Mutating an antibody Fv against a Pseudomonas C1 family peptidase

The target is a C1 family peptidase from Pseudomonas, possibly a single domain of it: MGLPEDHHFPYQQSEPGLPLPVLPTGVPLHGPDLALAALDLNKIKQWLGLGRPVGVLVSTTQSFMRPIDGVVAFETNVFPGRHAVVIVGYGHDQSGTEHYLICNSWGVAWGVNGHAWVPNSYLTAHASCIYGADK

The starting heavy (HC) and light (LC) chains, each numbered sequentially, are: VH: EVKLVESGGGLVQPGGSLSLSCAASGFTFSGYDMTWVRQPPGKALEWLALIESLILGETTEYSASVKGRFTISRDNSQSILYLQMNALRAEDSATYYCTRADDGYRKMDYWGQGTTLTVSS VL: DIQMTQSPASLSVSVGETVTITCRATKNVDFFVAWYQQKQGRSPQLLVYAADLLADGVPSRFSGSGSGTQFSLRINSLQSEDFGNYYCQHAYEPPWTFGGGTKLEIK

Structure prediction before any mutation:
Amino acid sequence: MGLPEDHHFPYQQSEPGLPLPVLPTGVPLHGPDLALAALDLNKIKQWLGLGRPVGVLVSTTQSFMRPIDGVVAFETNVFPGRHAVVIVGYGHDQSGTEHYLICNSWGVAWGVNGHAWVPNSYLTAHASCIYGADK
Amino acid sequence: EVKLVESGGGLVQPGGSLSLSCAASGFTFSGYDMTWVRQPPGKALEWLALIESLILGETTEYSASVKGRFTISRDNSQSILYLQMNALRAEDSATYYCTRADDGYRKMDYWGQGTTLTVSS
Amino acid sequence: DIQMTQSPASLSVSVGETVTITCRATKNVDFFVAWYQQKQGRSPQLLVYAADLLADGVPSRFSGSGSGTQFSLRINSLQSEDFGNYYCQHAYEPPWTFGGGTKLEIK
């Protein structure tokens, strides 16, 4: 059974400046012993539909370091190293392109209040695992 | 307020060992990469070692000058960074700084006041 | 390892002057360059990161520029508190090597 994606997160014609989803609970976050899982966008959406944020490890790009208007443009070239972010929502832009809202740990000056939208192409190319935090 | 306080420096004979520690407070220690940097008297800064945050696997990296002799480690429950130094040489005499770094811009935004090691025969 | 060649090694200048310190990397480091200030007897302090972003609390008379292999730190209208040592550093990949430093002295 798939959860309806539209009921949990707003669709947007423009990404920056829109109200962020309110997350009711976290998911478990594991340290170095976490078994890496292949990226699974359907599993991410299932967890988000249950009100659970999803942690991912990503490679970063120049556009990731400096998002424009709260959006990370897709780029093929990545910098060395990995970075952990939390997916807190998803939606579609006006052209129907699926995006995921991430919460970053680099302070409120990054993106829009510490958040940015990434297109699904960014996750499929540059994300390598799913994890979460639990209380 | 972020604070980093190094300790454990002193006088050591060549070939000896010493362990430095750095007590961290004012931030979520396990969420940051941590580094050691040294500065011999009157000389330039030298980056020595990095240990990544918990979520990135606490992977370690070393400069060639200390690899195999020094070991960086962390105790996230006590918010303490360590540097175990073995097979010490005269050229290891320096002030040693503990630093905090992020994994994005990799800036070392906070530094301790340093602890001094002298290796003398 | 990536080396950072910093110049000049020293400068003797007066308050109010504008100075530029340069750094060259032996390999493309994109924008992963930081600049640090160290006053006599003190710990280093971050001035600039990501080549051109000012750290919190750093006066706007400081600016960084560059990308790839060439980087500069500019200090406009130099103040008496700006004298000391300056270091560039890349953080593209470990080891995060420093430049040799620049000693900025009052004339």

All structures and binding effects described here are computed predictions, not measurements.

The first variant changes A to D at HC position 101, R to G at HC 106 and F to I at LC 31. It is predicted to be harmful. In the starting design, HC R106 hydrogen bonds to the backbone of target P80, LC F31 rests on target M65 and F79, and HC A101 has no steady contact. The variant cannot be placed reliably on the target, so the damage cannot be traced to one mutation.

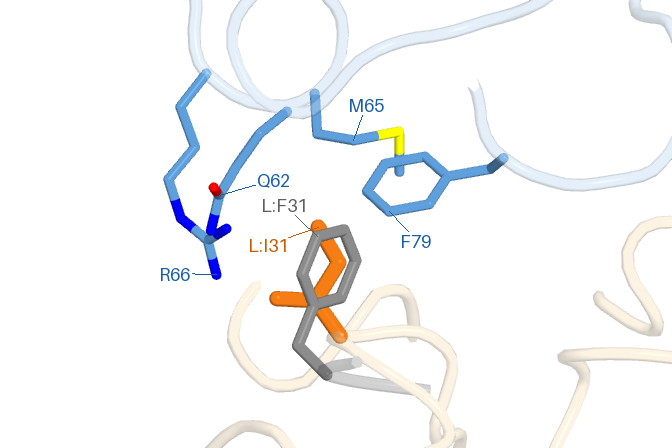
LC F to I at position 31 near target M65, R66 and F79, with the old side chain gray, the new one orange and the target blue. Here and below, any dashes link polar atoms that lie close in one sampled model; the text follows the consensus of the predictions, so the two can differ.

Changing G to A at HC 57 and L to F at LC 53 is predicted to be harmless, though no help. HC 57 stays clear of the target. In CDR-L2, the F ring lies against target R66, which L only grazed, but this brings no net gain and the starting design is kept.

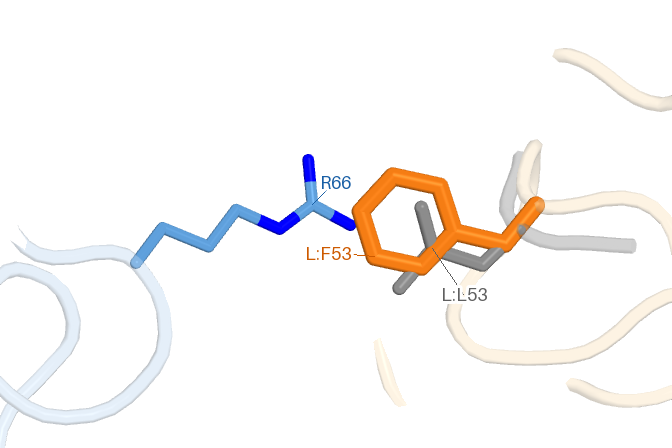
LC L to F at position 53, with target R66.

Next come F to M at LC 31 and W to I at LC 96. The calculation is indifferent to the pair, and neither is kept. Flexible and hydrophobic, LC M31 covers target M65 and F79 as the ring did, while LC 96 has no steady contact in either form. The pose shifts: HC L56 reaches target L57, HC D102 hydrogen bonds to target W106, and HC I55 leaves target A84.

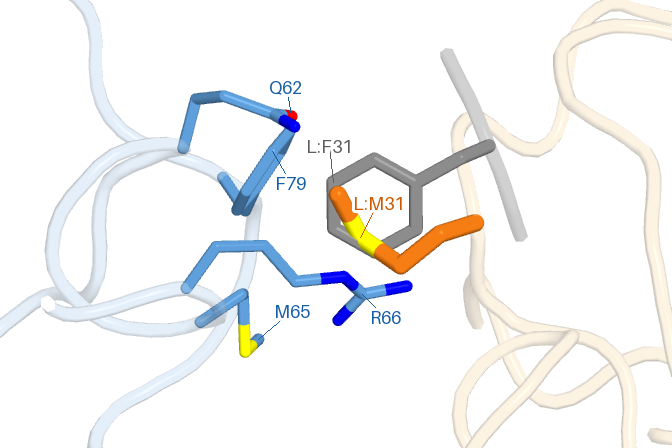
LC F to M at position 31, near target Q62, M65, R66 and F79.

A variant with D to S at HC 103 and R to M at HC 106 is disfavored by the calculation. These CDR-H3 residues originally hydrogen bond to target H83 and the target P80 backbone, respectively. S is shorter than D, and the M side chain cannot donate a hydrogen bond, which may explain why no dependable pose emerges.

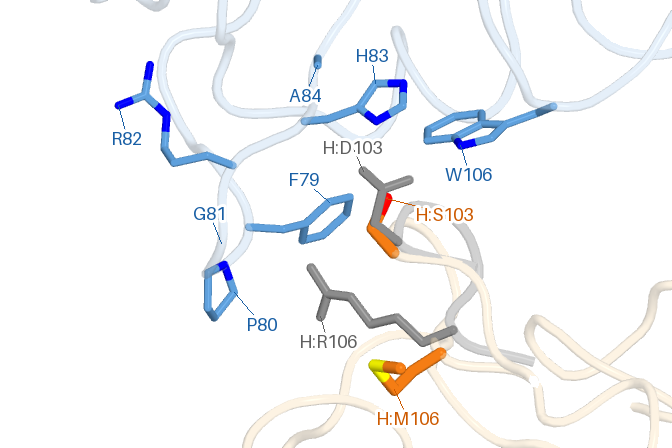
HC D to S at 103 and R to M at 106, overlaid on the earlier pose near target P80 and H83.

Mutating G to S at HC 57 and F to N at LC 32 is predicted to destabilize the complex severely. HC G57 has no steady contact, whereas LC F32 sits against target F79. The variant's binding mode is uncertain. A small polar amide is probably a poor partner for that aromatic ring, although the HC mutation may contribute.

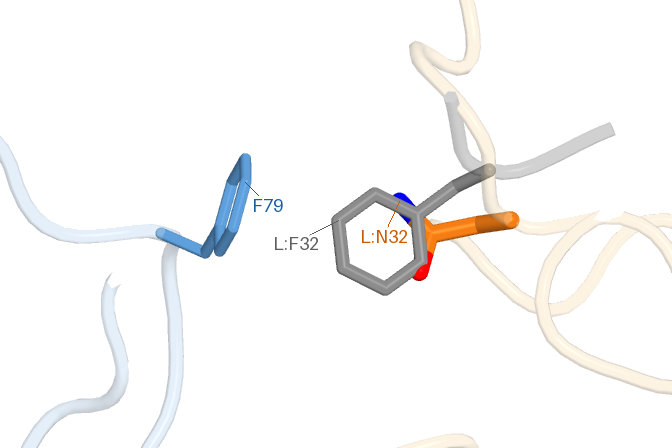
LC F to N at position 32, with target F79.

With L to Q at HC 56 and R to D at HC 106, the predicted effect is harmful. HC L56, in CDR-H2, originally leans on target H83. The variant makes that side chain polar and replaces the donor to the target P80 backbone with an acid. Again the pose is unresolved, as in every variant so far that replaces HC R106, always alongside other mutations.

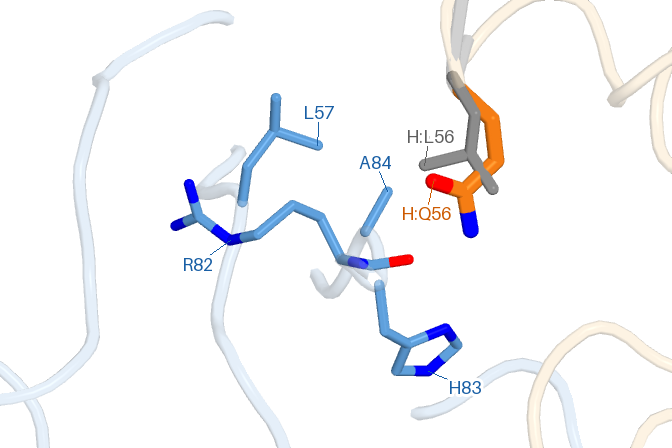
HC L to Q at position 56, overlaid on the earlier pose near target L57, R82 and H83.

Another variant pairs G to L at HC 31 with F to M at LC 31. It is predicted to be helpful and becomes the best design so far. LC M31 preserves the contacts with target M65 and F79, and HC I55 picks up target L23. HC 31, in CDR-H1, has no steady contact before or after, so the mutated residues' own contacts do not explain the gain.

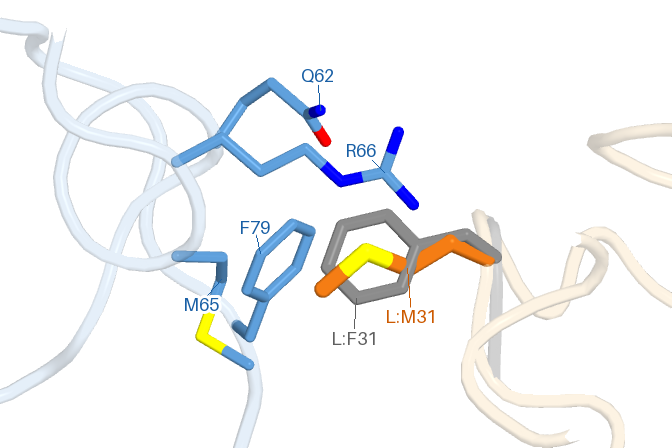
LC F to M at position 31 near target M65 and F79, with the old binder overlaid on the new pose.

Changing Y to I at HC 105 and E to T at LC 93 leaves predicted stability about level. HC I105 keeps the packing on target M65 and W106 but gives up tyrosine's hydrogen bond to the M65 backbone. LC T93 sits closer against target P80. As the pose moves, HC D102 and the HC G104 backbone gain hydrogen bonds to target W106 and H83, while HC I55 loses target L23 and A84. These changes may cancel, and the pair is dropped.

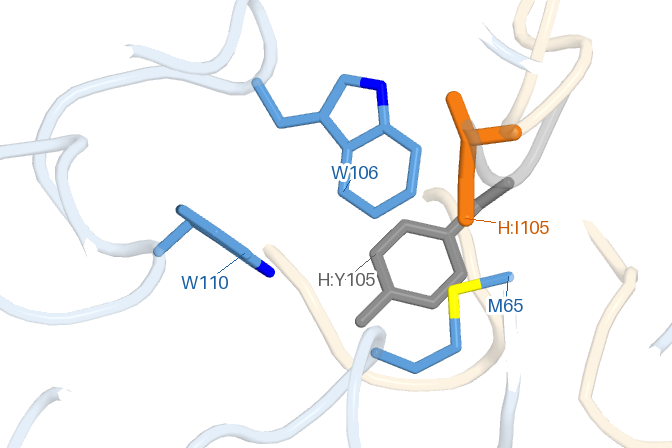
HC Y to I at position 105, with target M65, W106 and W110.

In CDR-H2, L to F at HC 54 and L to R at HC 56 are together disfavored by the calculation. HC 54 loses its faint contacts with target P24 and L29. HC L56, which now rests on target R82, becomes an arginine that hydrogen bonds to that residue's backbone. HC I55 shifts from target L23 and A84 to L36. The new bond apparently does not repay the lost packing.

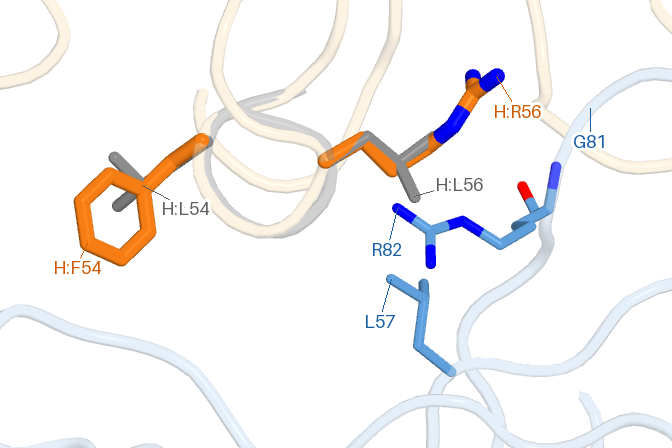
HC L to R at 56 and L to F at 54 near target L57 and R82, with the old binder overlaid on the new pose.

The combination of L to D at HC 56 and G to L at HC 104 is predicted to be harmless but offers no advantage, and is not kept. HC D56 only skims target L57, R82 and H83. HC L104 nestles against target F64, M65, H83 and W106, where glycine hardly reached. That added burial may offset the looser contact at HC 56 and the loss of target L23 by HC I55 in the shifted pose.

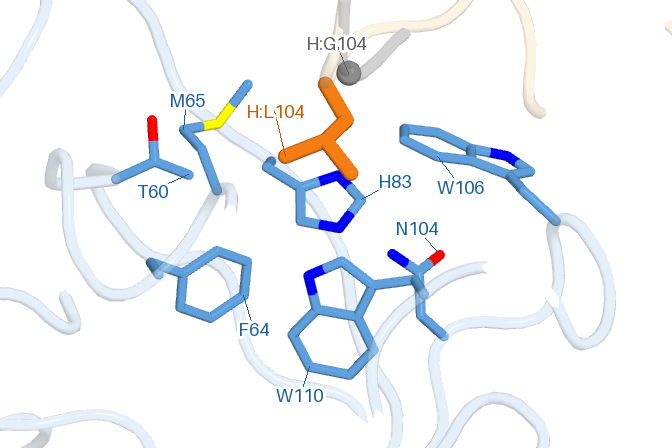
HC G to L at position 104, with target F64, M65, H83 and W106.

The next variant carries Y to I at HC 105, D to Y at LC 30 and A to G at LC 91. It is predicted to stabilize the complex, and all three mutations are carried forward. HC I105 again packs on target M65 and W106 without the backbone bond. LC Y30 offers target F79 an aromatic partner in place of an acid, plausibly a better match, and LC 91 has no steady contact. The pose shifts so that HC D102 hydrogen bonds to target S105 and W106, while HC I55 loses target L23 and A84. No single mutation can be credited.

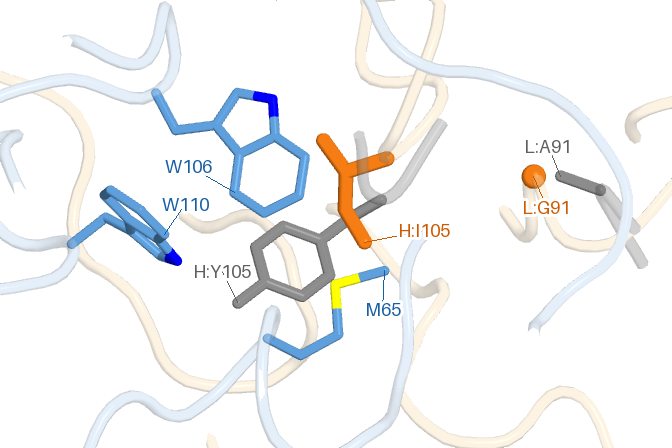
HC Y to I at 105 and LC A to G at 91, with target M65, W106 and W110.

In CDR-L3, E to T at LC 93 with W to L at LC 96 is strongly favored by the calculation, giving a new best design so far. LC T93 just brushes target P80, and LC 96 has no steady contact. LC D56 gains target G107, while HC G104 and HC R106 lose their hydrogen bonds to target H83 and P80. These contacts hardly account for so large a gain; smaller CDR-L3 side chains may let neighboring loops settle differently.

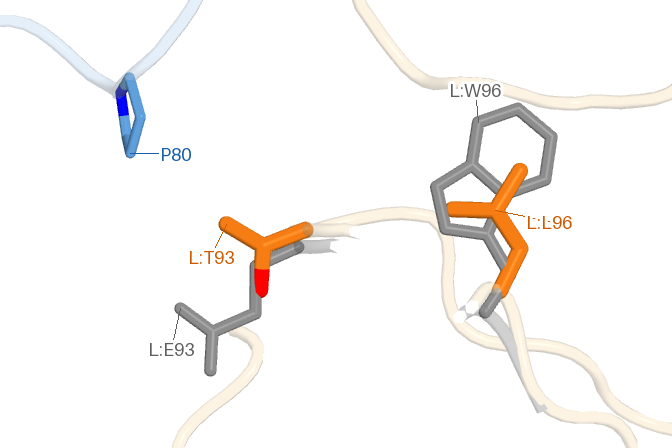
LC E to T at 93 and W to L at 96, with target P80.

Three mutations follow: I to Y at HC 105, Y to Q at LC 49 and T to Y at LC 93. They are predicted to be very harmful. HC Y105 keeps its packing and adds a hydrogen bond to target T60. LC Q49, a framework residue, still touches target W106 and bonds to its backbone, while LC Y93 loses target P80. With most contacts surviving and some gained, the cause is unclear, though an amide may cover tryptophan less well than a ring.

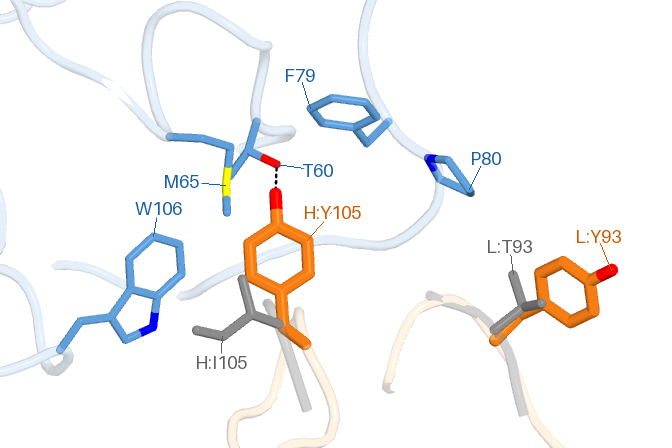
HC I to Y at 105 and LC T to Y at 93, near target T60, M65, P80 and W106.

The calculation strongly disfavors a variant with Y to V at LC 49, L to T at LC 53 and L to Y at LC 54. LC Y49 had packed on target W106 and bonded to its backbone, LC L53 had covered target A109 and W110, and LC L54 had grazed A109. None of the replacements holds a steady contact. V and T are probably too short to reach this tryptophan-rich loop.

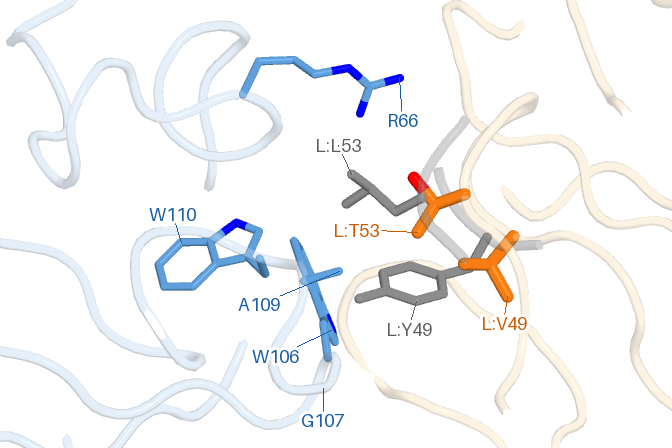
LC L to T at 53 and Y to V at 49, near target W106, A109 and W110.

Changing D to K at HC 102, L to I at LC 53 and D to Y at LC 56 is predicted to destabilize the complex greatly. HC K102 touches target S105 but lacks aspartate's hydrogen bonds to S105 and W106. LC I53 loses target W110 and scarcely meets A109. LC Y56 gives up target G107 and V108, including a backbone hydrogen bond, and HC K107 leaves target W106. All three mutations loosen contacts with the same loop, a likely reason for the drop.

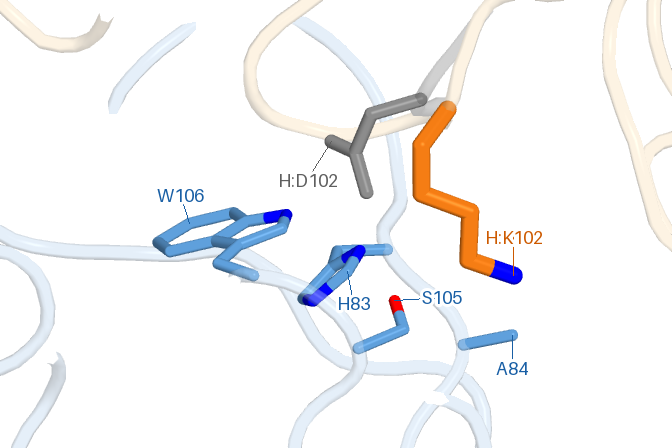
HC D to K at position 102, near target H83, S105 and W106.

A variant with D to H at HC 33 and I to Y at HC 105 is predicted to be harmful. HC 33 has no steady contact either way, and HC Y105 still lies on target M65 and W106. However, HC D102 loses both hydrogen bonds and HC L31 loses target L29. Either mutation could be disturbing these neighbors.

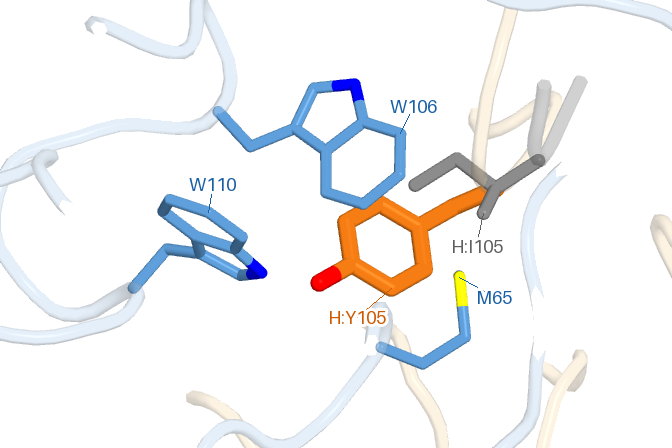
HC I to Y at position 105, with target M65, W106 and W110.

For S to H at HC 30 and T to I at LC 93, the calculation shows no clear preference, so neither is adopted. HC H30 reaches target L34, whereas serine only grazed target G31, and LC I93 remains at the edge of target P80. LC M31 gains target R66, but HC L31 loses target L29, apparently an even trade.

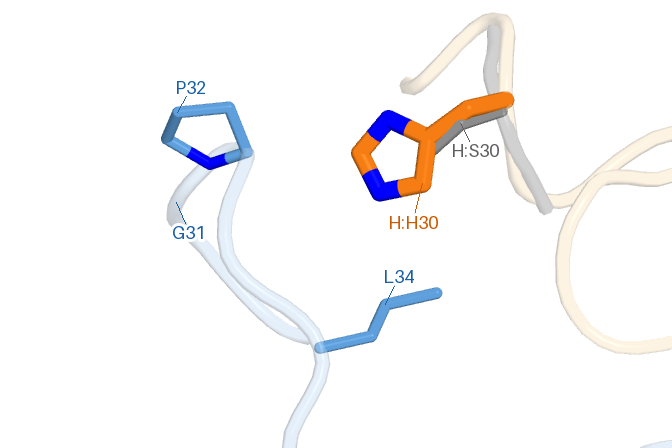
HC S to H at position 30, with target G31, P32 and L34.

The best design overall has L31 and I105 on the HC and Y30, M31, G91, T93 and L96 on the LC. It is strongly favored over the start, with a confidently modelled interface: VH: EVKLVESGGGLVQPGGSLSLSCAASGFTFSLYDMTWVRQPPGKALEWLALIESLILGETTEYSASVKGRFTISRDNSQSILYLQMNALRAEDSATYYCTRADDGIRKMDYWGQGTTLTVSS VL: DIQMTQSPASLSVSVGETVTITCRATKNVYMFVAWYQQKQGRSPQLLVYAADLLADGVPSRFSGSGSGTQFSLRINSLQSEDFGNYYCQHGYTPPLTFGGGTKLEIK

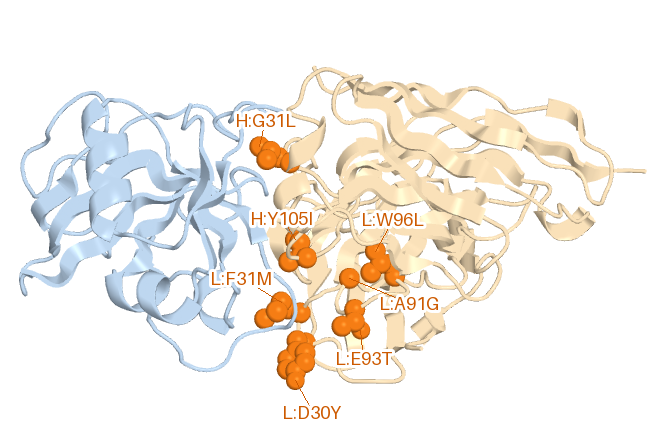
The whole final complex, with the target pale blue, the binder pale orange and side chains that differ from the start as orange spheres.

The predictions favor a binder that grips the target loop from S105 to W110. That means aspartates at HC 102 and LC 56 for hydrogen bonds, tyrosine at LC 49 against target W106, and leucine at LC 53 over target A109 and W110. Target M65 and F79 suit hydrophobic or aromatic partners, supplied by HC I105 and LC Y30, M31 and F32. Nonpolar HC L31, I55 and L56 cover the patch around target L29, L34, L36, L57 and Y131. HC D103 bonds to target H83 and the A84 backbone, and LC D52 forms a salt bridge with target R66. The smaller T and L at LC 93 and 96 are favored as a pair, despite making little contact.

The calculations argue against stripping contacts from the target W106 loop, placing a small polar residue at LC 32, replacing HC R106 or returning tyrosine to HC 105, although each warning rests on variants with several mutations. An extra contact or hydrogen bond does not by itself make a design more favored.